Scientist: What is the starting design, and how does it sit on its target?

Colleague: It is an antibody Fv modelled against the bacterial large ribosomal subunit protein uL29. Every structure and outcome here is a computed prediction, with no laboratory measurement behind it.

Scientist: These are the sequences.

Target: MRKDEFLNEIRDFDIDALRARNRELKMELMKLRFRKSFDTGFKEGWRLSQLRKDIARVQTVINEKLREGDNKRD

Starting design: VH: QVQLTESGPGLVAPSQSLSITCTVSGFSLTNYGVHWVRQPPGKGLEWLVVIGRRGVAHYNSALKSRLSISKDNSKSQVFLKMNSLQTDDTAMYYCARYGSLQYWGQGTTLTVSS VL: DIELTQSPATLSVTPGDSVSLSCRASQSVSEFLHWYQQKSHESPRLLIKYVSISVSGIPSRFSGSGSGTDFTLSINSVETEDFGMYFCQQVRNWPLTFGGGTKLEIK

Here is the predicted structure of the unmutated complex.
Amino acid sequence: MRKDEFLNEIRDFDIDALRARNRELKMELMKLRFRKSFDTGFKEGWRLSQLRKDIARVQTVINEKLREGDNKRD
Amino acid sequence: QVQLTESGPGLVAPSQSLSITCTVSGFSLTNYGVHWVRQPPGKGLEWLVVIGRRGVAHYNSALKSRLSISKDNSKSQVFLKMNSLQTDDTAMYYCARYGSLQYWGQGTTLTVSS
Amino acid sequence: DIELTQSPATLSVTPGDSVSLSCRASQSVSEFLHWYQQKSHESPRLLIKYVSISVSGIPSRFSGSGSGTDFTLSINSVETEDFGMYFCQQVRNWPLTFGGGTKLEIK
């Protein structure tokens, strides 16, 4: 998924959806790392990089939403 | 408090078009999307369409050629249109805030009959 | 489209029984699965979001579990107000889809 499309999608999510997406991406990353460790024909290094970037993007949006909640409480 | 209210024509003849309005209060359409769900009498729920806060729509695959959705952020209204109505389009039509779906309208009944 | 299959179609029980309702997806929906209750002549009511998160005000006898393709709504000690329809919904992929529903009825 393109960066623009991914960001547009997750910015519409509430915090519970973002946390669920984050767990999903981390699970997928773990599974792909496991396959890499014993598959000598592994060719999905680009997918590992993509997953790391998407996880970072999701975490950024989570932090943005948490700061908005903190500001409301002040 | 969050509220959604559907309003529509009630009874429509086959082959005509439907227009239903969802009027929202307690939240802004610039911050949340809205989706439509229908339920034929005695049957299950069928998801129809969503319009996101930025105006991007996603449609039910089987109905996309007959559906359109739009909104007016300043009037807090979302508009559902459906063409070429048939008797099996008879259903309760609900709008709901997209996301957790914990805010649903009461629904409005559409009967398609000659 | 992701198909959700709910089973059983009808579940007849006596108040006080504990029950489990099944929802199975045609492909993984991860944790993007909601449960709704619908009583006669009412709008659907969200019970459980994202598999296991209870919505505020929902009785603690309702709980959800599962992940991927297999999901369960559990009701401990069914009460008379619990009878009605129960739907699962996946919110992972467009188009969003509902299961066909399980009717919980008095035996």
């Amino acid at each position: 998924m393109r960066k623009d499309e991914f960001l547009n999608e997750i910015r519409d999510f509430d915090i519970d959806a973002l946390r669920a997406r984050n767990r999903e991406l981390k699970m997928e990353l773990m599974k792909l790392r496991f396959r890499k460790s014993f598959d000598t024909g592994f060719k999905e290094g680009w997918r590992l990089s993509q997953l790391r970037k998407d996880i970072a993007r999701v975490q950024t949006v989570i932090n943005e939403k948490l700061r908005e909640g903190d500001n409301k409480r002040d | 408090q969050v509220q959604l209210t559907e309003s529509g024509p009630g009874l429509v003849a086959p082959s005509q078009s439907l227009s239903i309005t969802c009027t929202v209060s307690g939240f802004s359409l610039t911050n949340y999307g809205v989706h439509w769900v229908r339920q034929p009498p005695g049957k299950g729920l069928e998801w129809l369409v969503v319009i996101g806060r930025r105006g991007v729509a996603h449609y039910n695959s089987a109905l996309k050629s007959r559906l359109s959705i739009s909104k007016d952020n300043s009037k807090s209204q979302v508009f559902l249109k459906m063409n070429s109505l048939q008797t099996d389009d008879t259903a309760m039509y609900y709008c709901a805030r997209y996301g957790s779906l914990q805010y649903w309208g009461q629904g409005t009944t559409l009967t398609v009959s000659s | 489209d992701i198909e959700l299959t709910q089973s059983p179609a009808t579940l007849s029980v006596t108040p006080g029984d504990s029950v489990s309702l099944s929802c199975r997806a045609s492909q993984s929906v991860s944790e993007f699965l909601h449960w709704y209750q619908q009583k006669s002549h009412e709008s659907p009511r969200l019970l459980i979001k994202y598999v296991s998160i209870s919505v505020s005000g929902i009785p603690s006898r309702f709980s959800g579990s599962g992940s991927g393709t297999d999901f369960t709504l559990s009701i401990n000690s069914v009460e008379t107000e619990d009878f009605g329809m129960y739907f699962c919904q996946q919110v992972r992929n467009w188009p969003l889809t509902f299961g066909g529903g399980t009717k919980l009825e008095i035996k």

Colleague: H: and L: mark the antibody's heavy and light chains, each numbered sequentially, and unprefixed residues belong to the target. The light chain does most of the binding, along a charged helix. L:Lys49 forms a salt bridge with Asp16, L:Glu31 with Arg23, and L:Arg92 with Glu24. L:Tyr50, L:Phe32, L:Ile53 and L:Ser30 rest against the same stretch, while H:Arg53 pairs with Asp12.

Scientist: What happens with glutamate in place of L:Arg92, in CDR-L3?

Colleague: Predicted binding is far weaker. The arginine pairs with Glu24, although it also lies near the positive Arg21, and the mutant has no reliable pose. Reversing the charge probably turns an important attraction into repulsion, which any benefit near Arg21 cannot offset.

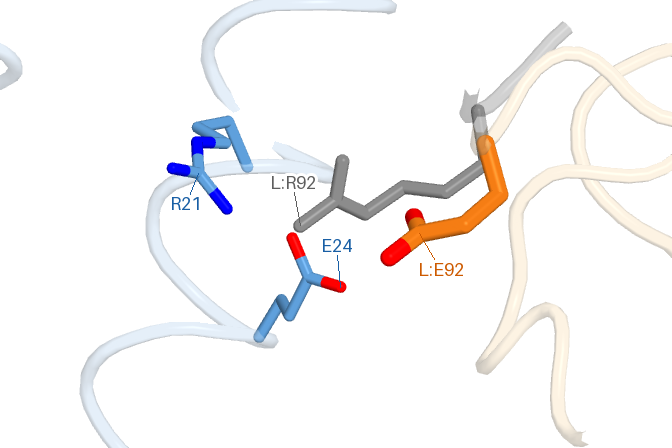
Glutamate in place of L:Arg92, overlaid on the earlier pose near Arg21 and Glu24, with the old side chain gray, the new one orange and target residues blue. The close-ups each come from a single predicted structure, whose polar contacts are dashed; the text goes by what most predictions agree on, which may be fewer bonds.

Scientist: And arginine in place of L:Ile53, in CDR-L2?

Colleague: Predicted affinity falls. Where isoleucine leans on Asp16, arginine forms a salt bridge with it, but also brings positive charge close to Arg23. L:Tyr50 gains a hydrogen bond to the Ala17 backbone, while H:Arg53 loses its bridge to Asp12. The repulsion and the lost pairing may outweigh the gains.

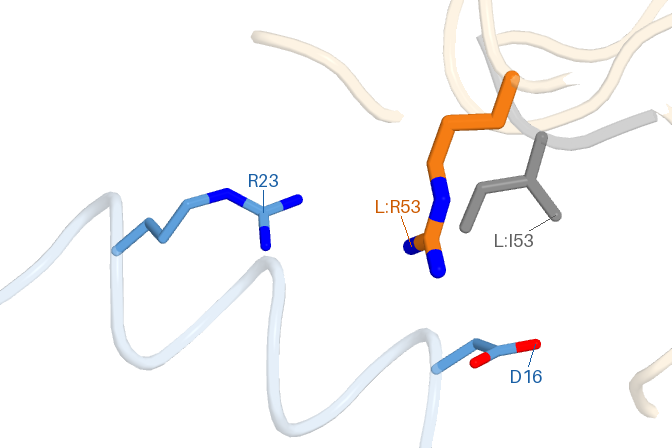
Arginine in place of L:Ile53, with Asp16 and Arg23.

Scientist: What about lysine in place of L:Tyr50, in the same loop?

Colleague: That mutant comes out far behind in the prediction. The tyrosine lies against Asp16 and Ala17, and with lysine the antibody finds no convincing placement. A positive charge looks attractive beside an aspartate, but a flexible chain probably cannot replace the ring's broad surface.

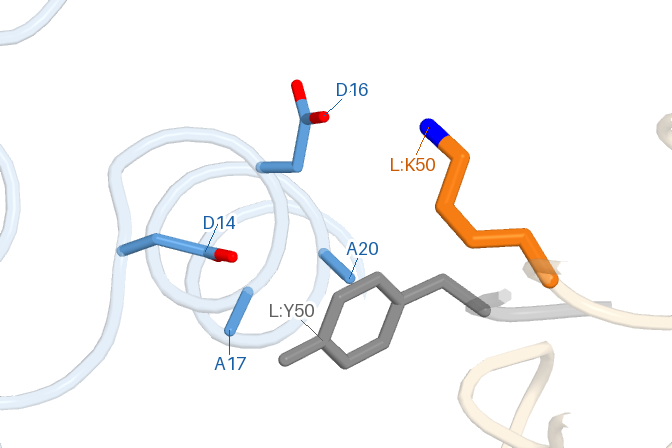
Lysine in place of L:Tyr50, with Asp14, Asp16, Ala17 and Ala20.

Scientist: How does arginine in place of L:Ser30 fare, in CDR-L1?

Colleague: Predicted binding is sharply reduced. The small serine sits against Glu24, whose charge might seem to invite arginine, yet no dependable pose emerges. The long, charged side chain may be hard to accommodate, but there are no trustworthy new contacts to confirm that.

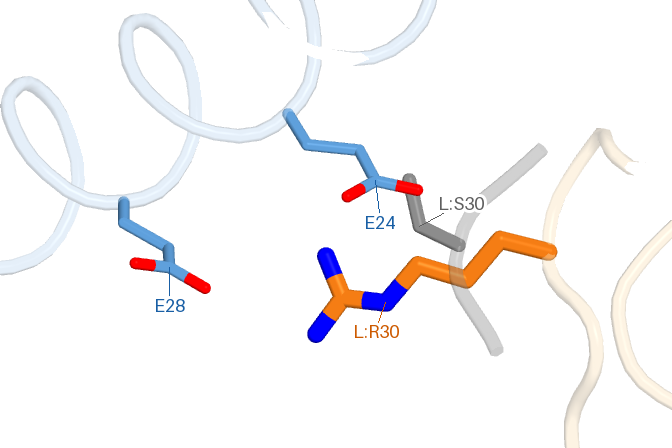
Arginine in place of L:Ser30, with Glu24 and Glu28.

Scientist: And asparagine in place of L:Ser30?

Colleague: Predicted affinity decreases. Asparagine makes a hydrogen bond to Glu24, where serine simply rests against it, so the contacts do not explain the loss. In general, an exposed hydrogen bond competes with water and need not add strength.

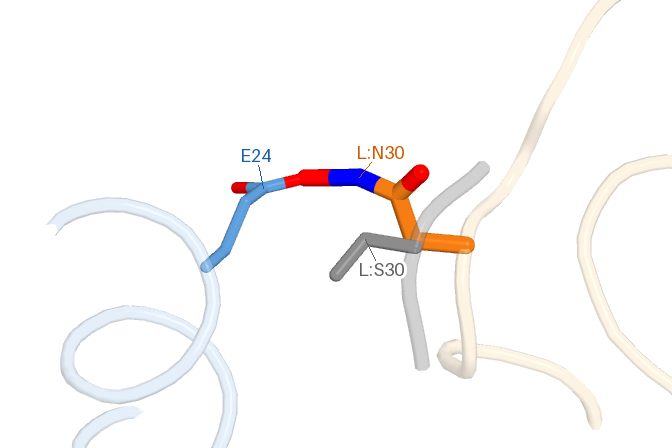
Asparagine in place of L:Ser30, with Glu24.

Scientist: What does histidine in place of L:Ser30 do?

Colleague: Predicted binding is essentially unchanged. Histidine meets Glu24 much as serine does, so bulk alone seems not to explain the other results here. The starting design remains the current lead.

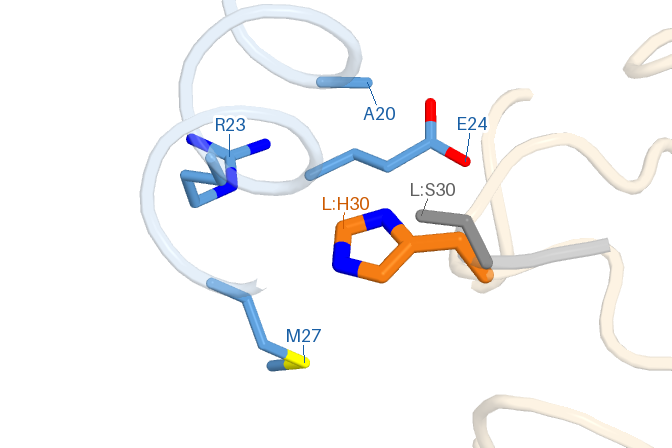
Histidine in place of L:Ser30, with Ala20, Arg23, Glu24 and Met27.

Scientist: What about methionine in place of L:Lys49, a framework residue?

Colleague: Predicted affinity falls steeply. Lysine forms a salt bridge with Asp16, and the mutant's position on the target becomes uncertain. Methionine is similar in length but uncharged, which suggests that the charge is what counts.

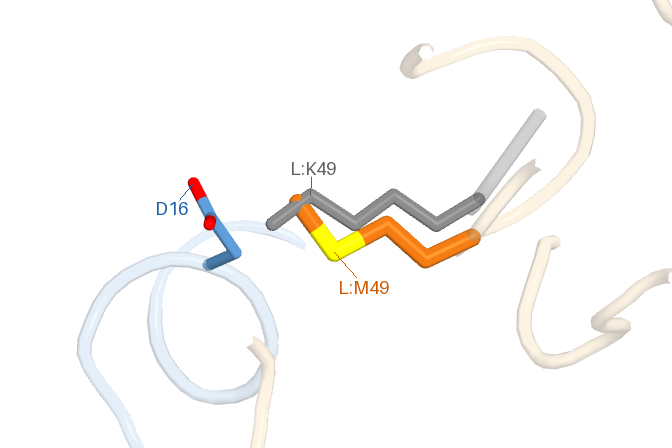
Methionine in place of L:Lys49, with Asp16.

Scientist: And aspartate in place of L:Glu31, in CDR-L1?

Colleague: Predicted binding is weaker. The shorter acid keeps the salt bridge to Arg23 but no longer nestles against it. H:Arg53 also switches partners from Asp12 to Glu68, and the H:Arg54 backbone gains a hydrogen bond to Asp12. The shorter reach may shift the antibody into a less favorable fit.

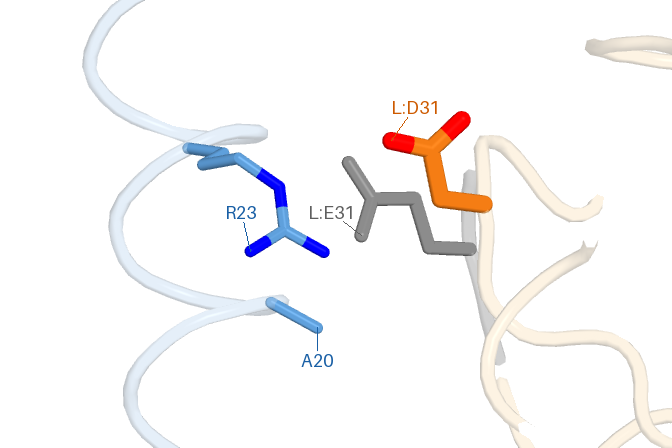
Aspartate in place of L:Glu31, with Ala20 and Arg23.

Scientist: What comes of asparagine in place of H:Tyr98, in CDR-H3?

Colleague: Predicted binding is improved, and this mutant becomes the current lead. Tyrosine has no consistent target contact, whereas asparagine grazes Asp12, and L:Tyr50 gains a hydrogen bond to Asp14. The smaller polar residue may let this part of the target settle closer.

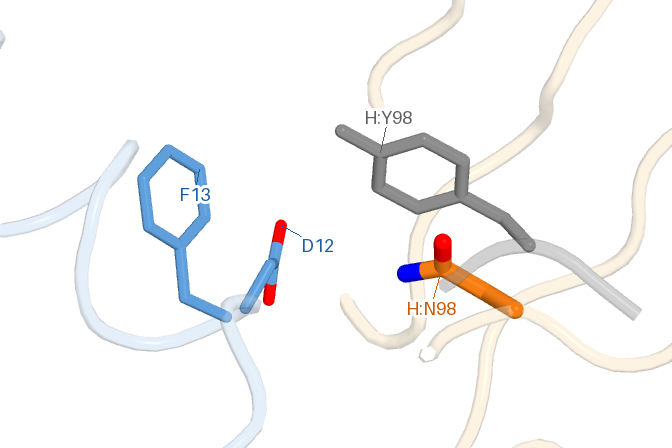
Asparagine in place of H:Tyr98, with Asp12 and Phe13.

Scientist: On that background, how does leucine in place of L:Ile53 do?

Colleague: Predicted affinity holds about level, so isoleucine stays. Both isomers lean on Asp16. Added contacts of H:Arg53 with Asp12 and H:Arg54 with Asn8 bring no clear benefit. The position seems to accept either nonpolar shape more readily than arginine.

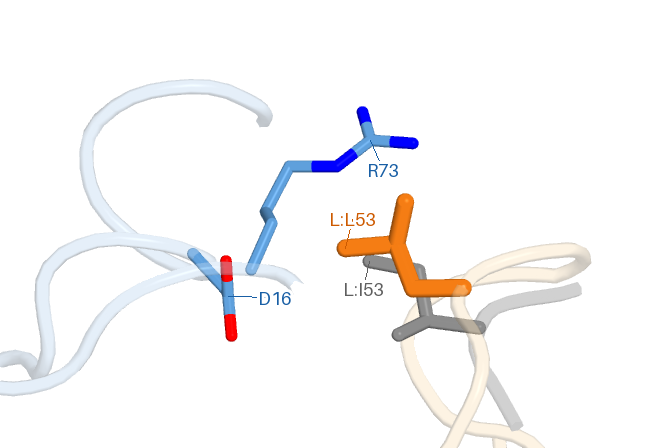
Leucine in place of L:Ile53, with Asp16 and Arg73.

Scientist: And lysine in place of H:Arg53, in CDR-H2?

Colleague: Predicted binding is much the same. Arginine's salt bridge to Asp12 gives way to lysine lying against Asp12 and hydrogen bonding to the Arg11 backbone. That looks like an even trade between long, positive side chains, and arginine is retained.

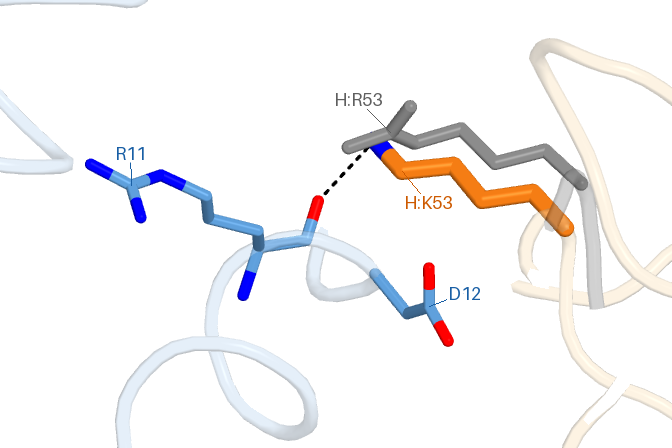
Lysine in place of H:Arg53, with Arg11 and Asp12.

Scientist: What about its neighbor, with leucine in place of H:Gly52?

Colleague: Predicted affinity rises, making this the current lead. Glycine only brushes Asp12, while leucine presses against it. H:Arg53 now also packs against Asp12 and hydrogen bonds to it through its own backbone, despite coming near the positive Arg11. Leucine probably fills spare space and helps seat the loop.

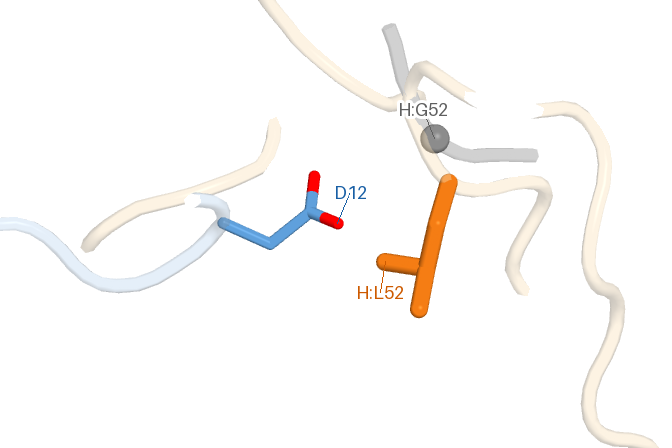
Leucine in place of H:Gly52, with Asp12.

Scientist: And isoleucine in place of H:Arg54, in that loop?

Colleague: Predicted binding is effectively unchanged. Either side chain rests on Asn8, which suggests that this contact needs no charge. L:Lys49 picks up a salt bridge to Asp14 without a clear payoff, and the substitution is not kept.

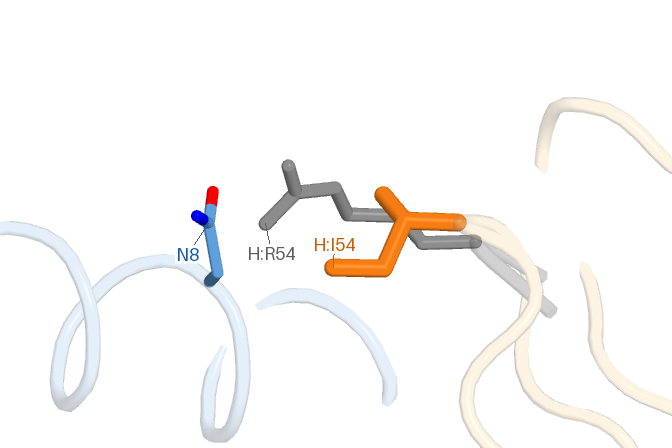
Isoleucine in place of H:Arg54, with Asn8.

Scientist: How about histidine in place of H:Gln102, in CDR-H3?

Colleague: The mutant comes out level with the current lead in the prediction. Neither residue makes lasting contact with the target, which fits the lack of effect. Glutamine stays.

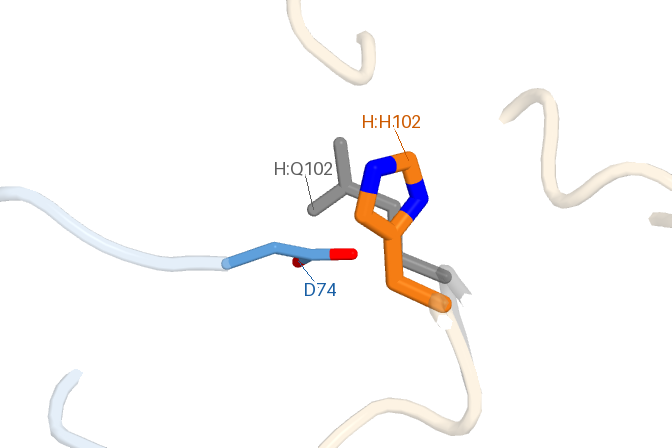
Histidine in place of H:Gln102, with Asp74.

Scientist: What happens with serine in place of L:Tyr50?

Colleague: Predicted affinity decreases dramatically. In the current lead, tyrosine covers Asp14, Asp16 and Ala17 and hydrogen bonds to Asp14. Serine keeps a hydroxyl but lacks the reach and surface, and no reliable pose results. Together with the lysine mutant, this points to the ring as a likely anchor.

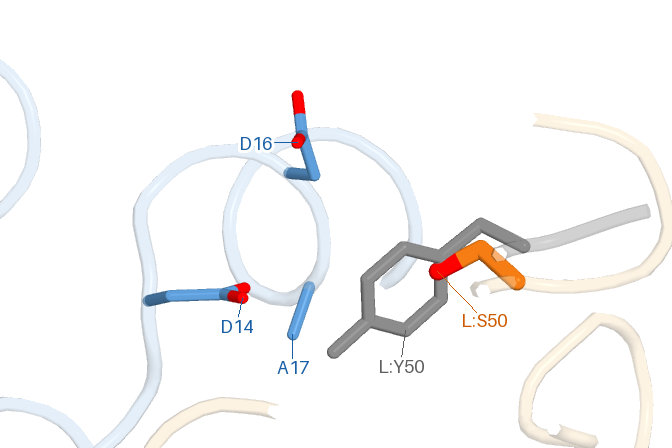
Serine in place of L:Tyr50, with Asp14, Asp16 and Ala17.

Scientist: And asparagine in place of H:Gly99, in CDR-H3?

Colleague: Predicted binding barely moves. Glycine just skims Asp14, while asparagine lies against Phe13 and Asp14 and hydrogen bonds to the Asp12 backbone. However, H:Leu52 loses its contact with Asp12, and H:Arg53 loses its backbone bond there while moving away from Arg11. Gains and losses seem to cancel, so glycine remains.

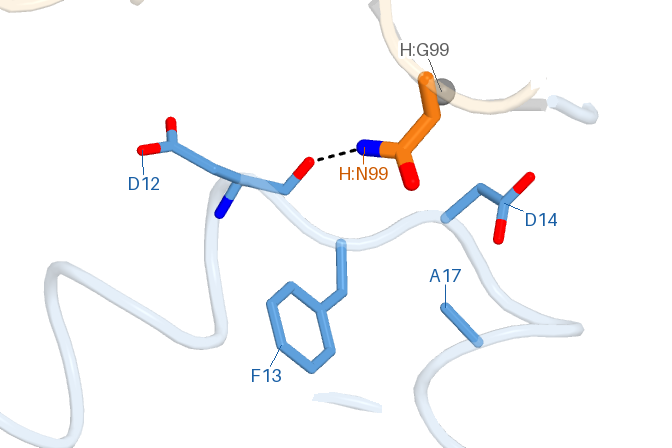
Asparagine in place of H:Gly99, with Asp12, Phe13, Asp14 and Ala17.

Scientist: What does alanine in place of L:Val51 do, in CDR-L2?

Colleague: It comes out ahead in the prediction and becomes the current lead. Neither residue touches the target consistently, so contacts offer no explanation. A smaller side chain might help the loop position the adjacent L:Tyr50, but that is conjecture.

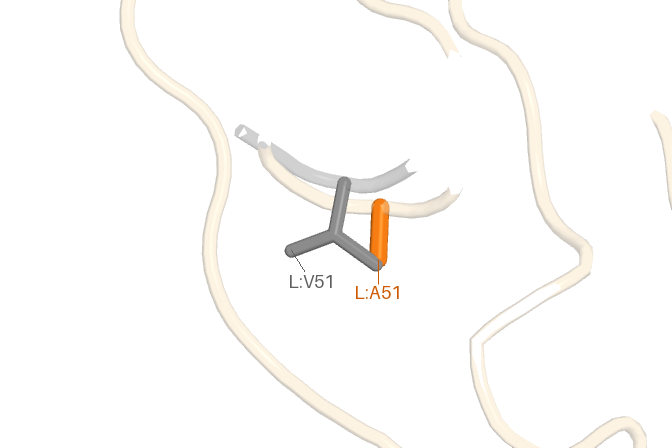
Alanine in place of L:Val51, with no target residue near enough to be drawn.

Scientist: And proline in place of L:Glu31?

Colleague: Predicted binding is much weaker. Proline keeps the contact with Ala20 but cannot form the salt bridge to Arg23. Other contacts disappear too: L:Ser30 with Glu24, L:Phe32 with Ala17, and L:Tyr50's packing against Asp14. Losing the charge and constraining the backbone may both loosen the fit.

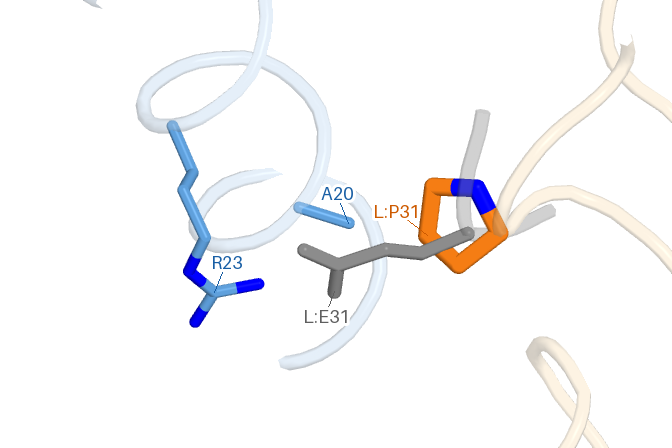
Proline in place of L:Glu31, with Ala20 and Arg23.

Scientist: Which design is best overall?

Colleague: The one combining asparagine in place of H:Tyr98, leucine in place of H:Gly52 and alanine in place of L:Val51. Its predicted binding is far stronger than the starting design's, and its interface is modelled with confidence.

Final design: VH: QVQLTESGPGLVAPSQSLSITCTVSGFSLTNYGVHWVRQPPGKGLEWLVVILRRGVAHYNSALKSRLSISKDNSKSQVFLKMNSLQTDDTAMYYCARNGSLQYWGQGTTLTVSS VL: DIELTQSPATLSVTPGDSVSLSCRASQSVSEFLHWYQQKSHESPRLLIKYASISVSGIPSRFSGSGSGTDFTLSINSVETEDFGMYFCQQVRNWPLTFGGGTKLEIK

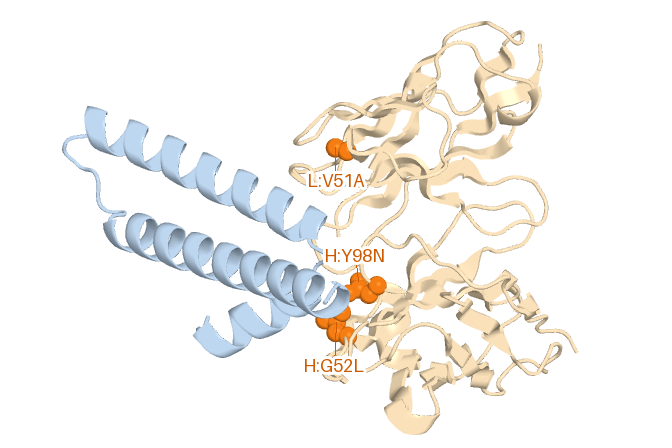
The whole final complex, with the target pale blue, the binder pale orange and side chains that differ from the start as orange spheres.

Scientist: So what does this target want from a binder?

Colleague: The predictions favor matched charges along the helix: lysine at L:49 for Asp16, glutamate at L:31 for Arg23, and arginine at L:92 for Glu24. Between them, they favor the ring of L:Tyr50 over Asp14, Asp16 and Ala17. L:Phe32 covers Ala17, Ala20 and Arg21, though its importance is untested.

Around Asp12, they favor close packing from leucine at H:52, arginine or lysine at H:53, and a small polar asparagine at H:98, which in the final design bonds to the Asp12 backbone. The H:Ser100 backbone also bonds to Asp14. Alanine is preferred to valine at L:51, L:53 takes isoleucine or leucine, and L:30 takes serine or histidine.

The predictions argue against removing or reversing the light chain's paired charges, shortening L:Glu31, or giving up the L:Tyr50 ring. They also disfavor arginine or asparagine at L:30 and arginine at L:53, so a nearby acidic residue is not reason enough to add a positive charge or a hydrogen bond.